# Mutating a nanobody against a thioredoxin-like protein

The target was a thioredoxin-like protein from Alphaproteobacteria.

Target sequence: MNRIITLLALTMAFALPAAGSRAAELVMFERPGCVWCARFDAEIAPIYAKTEESRVAPLRRVDLNGPLPADLAGIDPGVFTPTFVVVKDGREIGRIRGYPGDAFFFGLLDRILSSTGSEPARL

Starting nanobody, numbered sequentially along the chain: QVQLQESGGGLVQAGGSLRLSCAASGRTFSIFSMGWYRQAPGKEREFVATINWDGSTHYADSVKGRFTISRDNAKNTVYLQMNSLKPEDTAVYYCAAPSVRILSPGDIEAGGAYWGQGTQVTVSS

Co-folded model of the target and the binder:
Amino acid sequence: MNRIITLLALTMAFALPAAGSRAAELVMFERPGCVWCARFDAEIAPIYAKTEESRVAPLRRVDLNGPLPADLAGIDPGVFTPTFVVVKDGREIGRIRGYPGDAFFFGLLDRILSSTGSEPARL
Amino acid sequence: QVQLQESGGGLVQAGGSLRLSCAASGRTFSIFSMGWYRQAPGKEREFVATINWDGSTHYADSVKGRFTISRDNAKNTVYLQMNSLKPEDTAVYYCAAPSVRILSPGDIEAGGAYWGQGTQVTVSS
């Protein structure tokens, strides 16, 4: 007498999270004691989240005294701090080596963002 | 190198207007942006306004709606029209241009700035 046991195989599909288009990032390479990094922190950082540029490229800080994050392995931070790199999908879009003061920072950033098609909304 | 010279400062009553000018000379073909800073006695220098190569402008919140920056590329000159002046606008006003080298569209070196000698603006109550 064979009992036919119907095995309901519950296949749990691994639902990988949908890979969405990643926002660009404004990566700031910095060191403790960097005077021009401190100027950026006083002048731009407090207001950056309110800008259209931050919606395109949120600020990310990387301390060069620590290990380089794995997702930035393809990015050469260089020797100057601060150095600002716009990164999208692990690729460098453009960079600003140094900090020119608050009057001029956004003009340089917008030039990089506009050259890549990742422009701030300007309507 | 770039040389910057401000003019148009002076004494004005509150509610009045002044127009500052900044003439650039020297290696002016490379001027990417120009801007204005100000420094009141006993205070740190603060950003006022900037105009970029594409004509886009940025203003400090304290002057937005009252001050207008413009440029005349043929004369290598920027202007700051200051309306509805307040005693709090009393300062030395400095013209500035960034020390920028564009190595490629995606690689920009930015140093400090070139500065003018300043022009005094005094707003009496």

All structures and binding effects here are model predictions, so experiments might show something different.

## P to Y at position 98

This mutation was predicted to hurt binding badly. In the starting baseline, P98 in CDR3 rested against target F104, whereas the mutant had no reliable pose. Tyrosine may have been too bulky there.

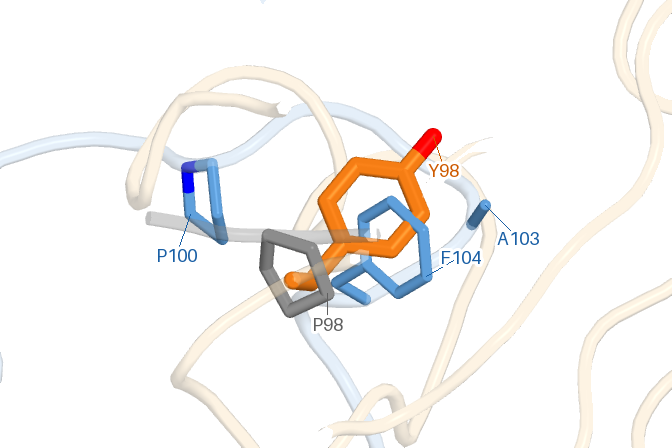
P to Y at position 98, overlaid on the earlier pose, with the old side chain gray, the new orange, and target P100, A103 and F104 blue. Here and below, any dashes link polar atoms that lie close in one sampled model; the discussion ignores those that don't recur across predictions.

## F to Y at position 32, T to R at 50, P to A at 105

This mutant was expected to bind far less avidly than the baseline. Binder F32 had touched target G107, L108 and R111, and binder T50 had hydrogen-bonded to the target's A103 backbone. No dependable pose emerged, and no single mutation could be blamed.

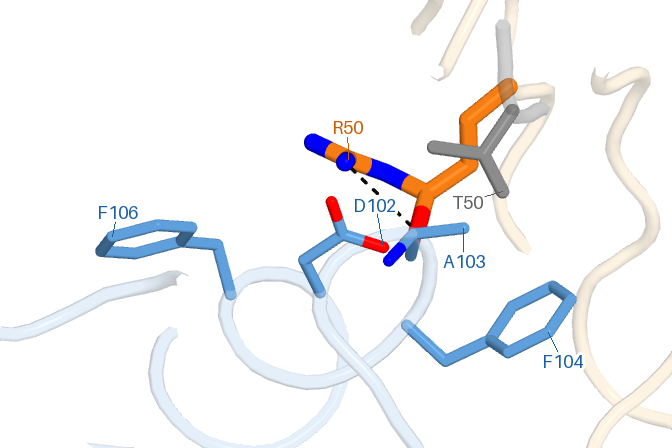
T to R at position 50, with target D102, A103, F104 and F106.

## T to K at position 50

With lysine here, the modelled complex seemed much more loosely bound. The small CDR2 threonine had fitted against target A103, and the mutant could not be placed confidently. Long, charged side chains probably did not fit.

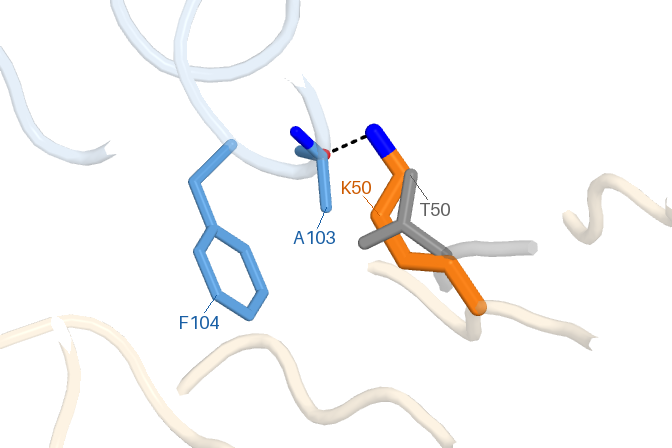
T to K at position 50, with target A103 and F104.

## S to I at position 56

The isoleucine hurt predicted binding. S56 in CDR2 had no stable partner, and I56 only grazed target R122, while binder F32 lost target R111. The added hydrophobic surface apparently found little to cover.

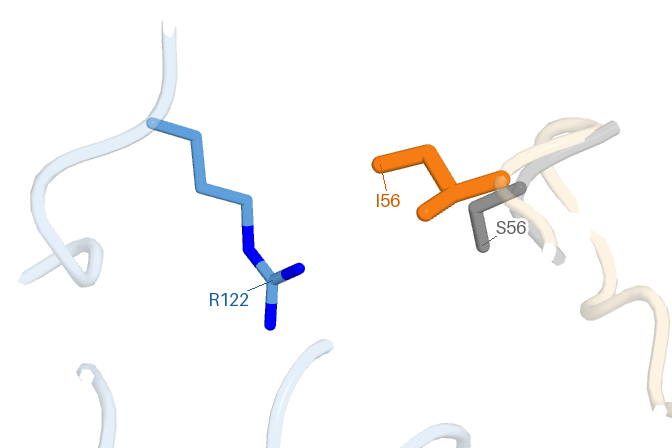
S to I at position 56, with target R122.

## G to M at position 106

The methionine mutant was predicted to bind far less avidly than the baseline. The backbone hydrogen bond to target R95 survived, but the binder shifted and its I108 lost target I112. A side chain here may have crowded CDR3 against the target strand.

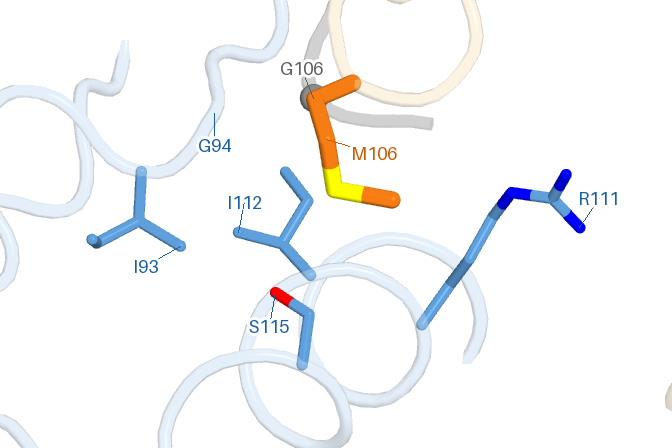
G to M at position 106, with target I93, G94, R111 and I112.

## S to L at position 56, P to D at 105, A to V at 110

With these mutations, the computed complex looked much looser. Binder L56 reached target D110 and R122, and binder V110 added packing against target R97 and G98. However, the pose moved, binder G106 lost its hydrogen bond to target R95, and binder D107 approached the like-charged target E92. Those costs plausibly outweighed the packing.

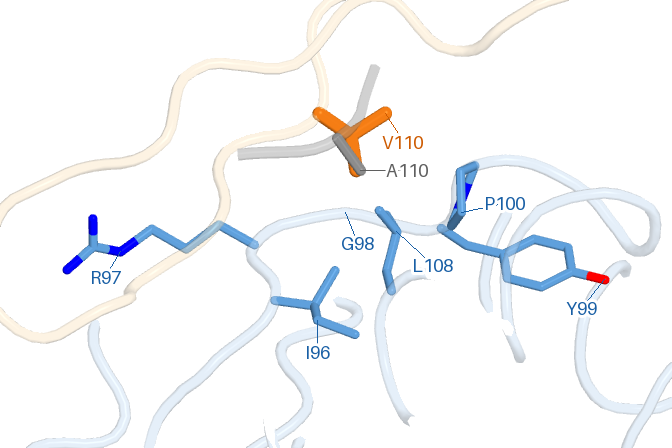
A to V at position 110, with target R97, G98 and P100.

## S to I at position 33, D to G at 54, L to Y at 103

This combination sharply weakened predicted binding. Of the replaced binder residues, only S33 had a steady contact, with target F104. Without a trustworthy mutant pose, the cause stayed unclear.

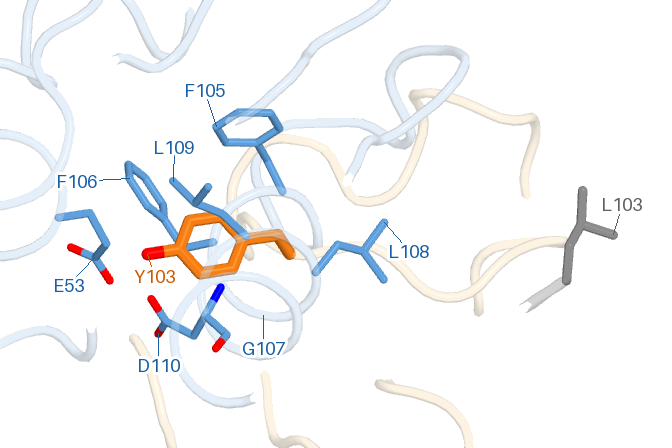
L to Y at position 103, overlaid on the earlier pose, with target E53, F106 and D110.

## G to D at position 106

The aspartate mutant was expected to bind much less avidly than the baseline. The backbone bond to target R95 again persisted, though binder F32 lost target R111. The contacts hardly explained so large a drop, but both replacements suggested a need for glycine's small size or flexibility.

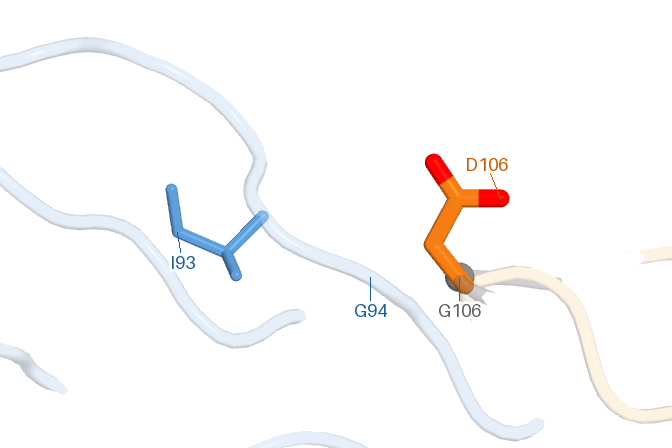
G to D at position 106, with target I93 and G94.

## N to D at position 52, S to L at 56, L to Y at 103

With this set, the modelled complex seemed far more loosely bound. Binder N52 had only brushed target G107, and the other positions lacked steady partners. The mutant had no convincing pose, so contacts offered no explanation.

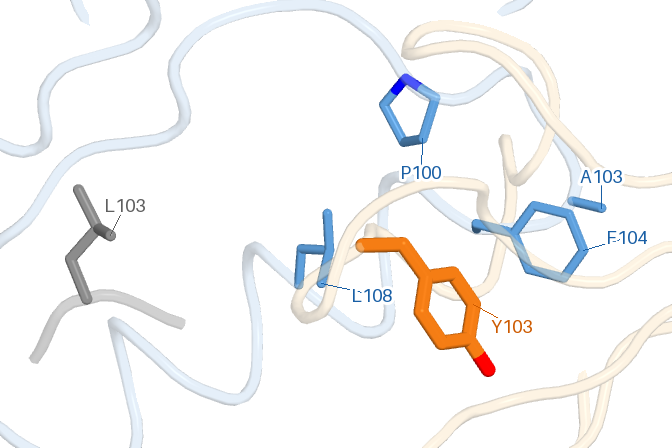
L to Y at position 103, overlaid on the earlier pose, with target P100, A103, F104 and L108.

## S to L at position 56, H to R at 58, A to V at 113

These mutations helped predicted binding, and the mutant became the baseline. Binder H58 had skimmed target D110, whereas R58 formed a salt bridge with target E53 and lay against F106. In CDR3, V113 firmed up a marginal contact with target F104, while binder L56 only grazed target D110. Charge pairing and better aromatic coverage probably contributed, but no mutation was tested alone.

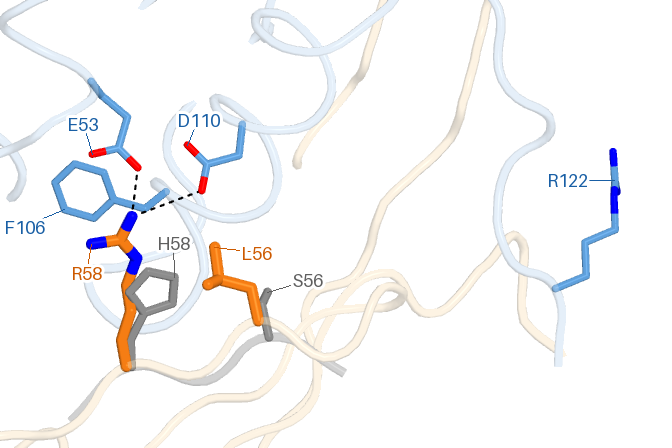
H to R at position 58 and S to L at 56, with target E53, F106, D110 and R122.

## G to Y at position 35, T to I at 50, I to F at 102

This mutant was predicted to bind far less avidly than the new baseline. Binder G35 and T50 had sat by target F104 and A103, respectively. No reliable pose remained, possibly because the larger residues left that helix too little room.

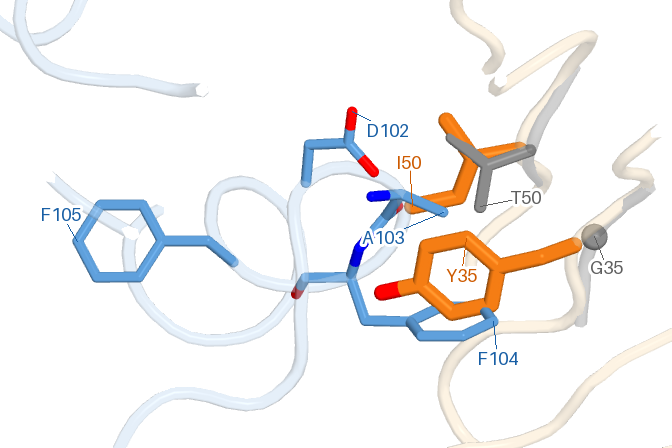
G to Y at position 35 and T to I at 50, overlaid on the earlier pose, with target A103 and F104.

## S to I at position 33, D to Q at 107, A to N at 110

With these substitutions, the predicted complex appeared much looser. Binder S33 had touched target F104, binder D107 had paired with target R97, and binder A110 had lain against target P100. Removing the acid's charge was one possible cause, but the mutant's pose was too uncertain to tell.

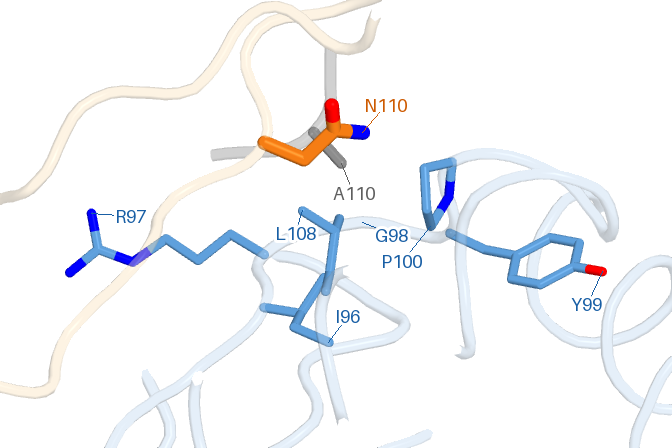
A to N at position 110, with target R97, G98 and P100.

## P to D at position 105

This mutation was computed to hurt binding severely. Neither residue steadily touched the target, yet neighboring G106 lost its backbone bond to target R95, as in the earlier mutant containing D105. Proline probably held CDR3 in shape, and new contacts from binder W53 did not compensate.

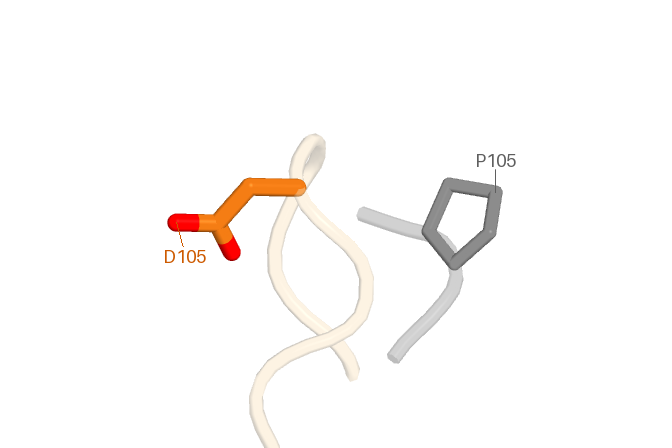
P to D at position 105, with the old binder overlaid on the new pose and no target residue close enough to draw.

## G to T at position 35

The threonine mutant was expected to bind far less avidly than the baseline. Where glycine in CDR1 had scarcely met target F104, T35 pressed against both A103 and F104. But framework Y37 lost its hydrogen bonds to target D102 and A103, and framework F47 lost A103. Filling this space apparently pushed the helix off the framework.

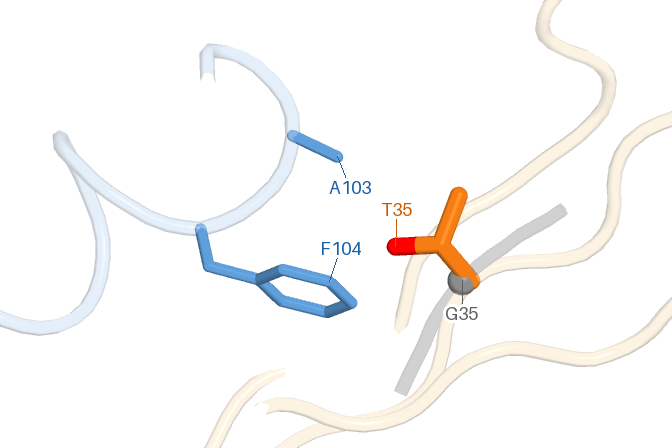
G to T at position 35, with target A103 and F104.

## S to E at position 30, I to M at 31, P to V at 98

With these mutations, the modelled complex seemed about as tightly bound, so the baseline stayed. Binder positions 30 and 31 remained unengaged, while V98 kept target F104 and added P100. As the pose shifted, CDR2 gained and lost contacts, and binder V113 left target F104. The effects may have cancelled.

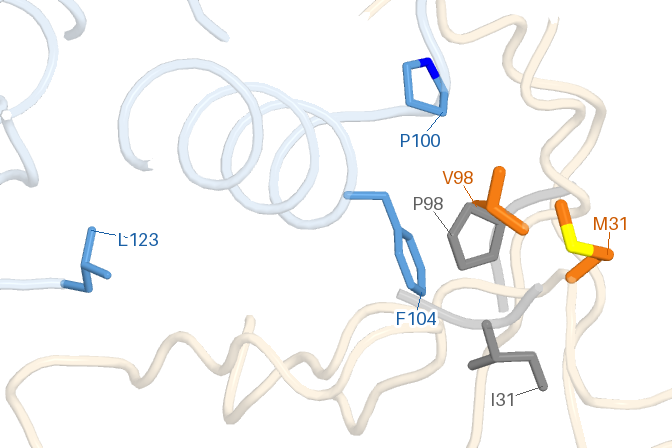
P to V at position 98 and I to M at 31, with target P100, F104 and L123.

## T to M at position 28, R to V at 58, A to Y at 110

This combination greatly reduced predicted binding and left no credible pose. It removed binder R58's salt bridge to target E53 and put a large ring where binder A110 had met target R97 and P100. Either could have been responsible.

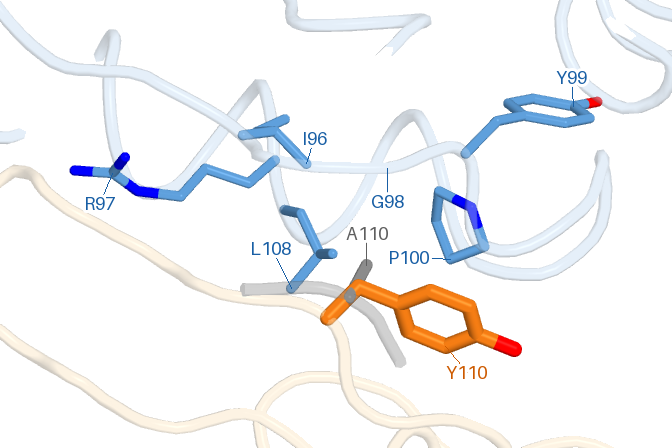
A to Y at position 110, with target R97, G98 and P100.

## S to R at position 30

The arginine mutant was predicted to bind about as avidly as the baseline and was not kept. Neither residue made a lasting target contact, suggesting why this CDR1 position tolerated either charge.

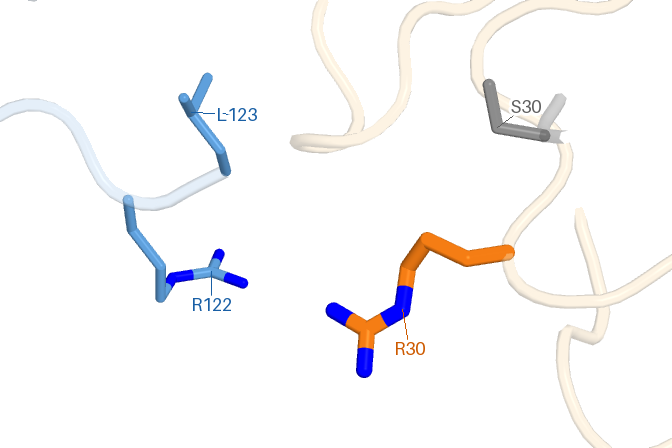
S to R at position 30, with the old binder overlaid on the new pose, and target R122 and L123.

## P to L at position 98

With leucine here, the modelled complex seemed more tightly bound, and the mutation was kept. Proline had touched only target F104, while L98 also reached target P100 and L108.

The binder resettled much as it had with valine. Its T50 traded the hydrogen bond to target A103 for packing against F104, its N52 bonded to the target's G107 backbone, and its W53 met target L108 as its V100 let go. Leucine apparently reached further into this hydrophobic patch than valine, without tyrosine's bulk.

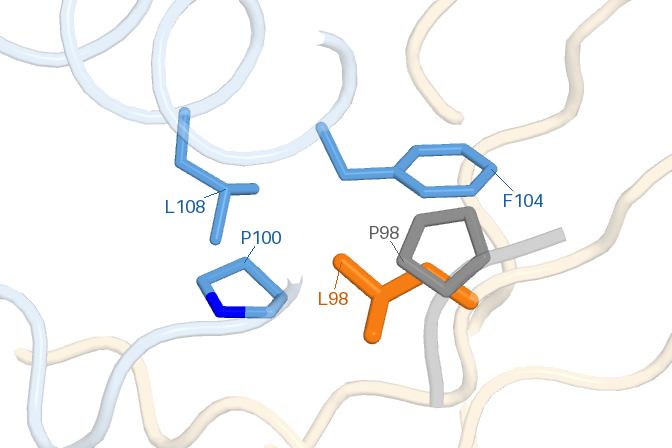
P to L at position 98, with target P100, F104 and L108.

## The final design and what this target wants

The best design carried S to L at position 56, H to R at 58, P to L at 98 and A to V at 113. It was predicted to bind far better than the start, with a confidently modelled interface.

Final sequence: QVQLQESGGGLVQAGGSLRLSCAASGRTFSIFSMGWYRQAPGKEREFVATINWDGLTRYADSVKGRFTISRDNAKNTVYLQMNSLKPEDTAVYYCAALSVRILSPGDIEAGGVYWGQGTQVTVSS

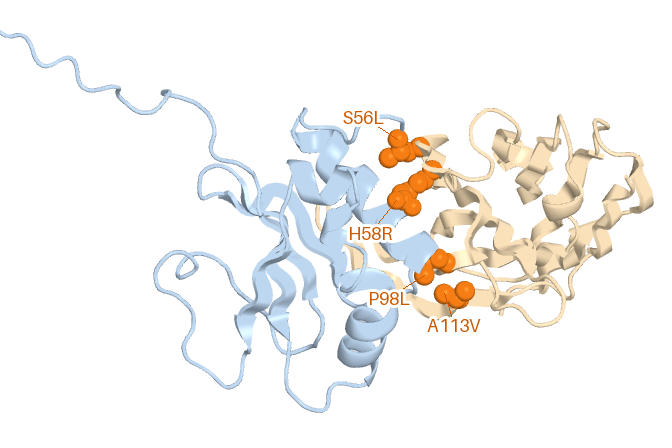
The whole final complex, with the target pale blue, the binder pale orange and side chains that differ from the start as orange spheres.

The predictions favored medium-sized aliphatic residues around target F104, namely binder L98 and, within a combined mutation, V113. They also favored keeping the backbone of binder G106, I108 and A110 paired with the target strand at R95 and R97, with the isoleucine against target L108 and I112. Complementary charges completed the final model: binder R58 with target E53 and D110, binder D54 with target R111, and binder D107 with target R97.

The predictions disfavored replacing binder G35, P105 or G106, putting a long cationic residue at 50, or putting tyrosine at 98. Extra contacts did not pay when they came at the expense of the strand pairing or the framework's hold on target A103.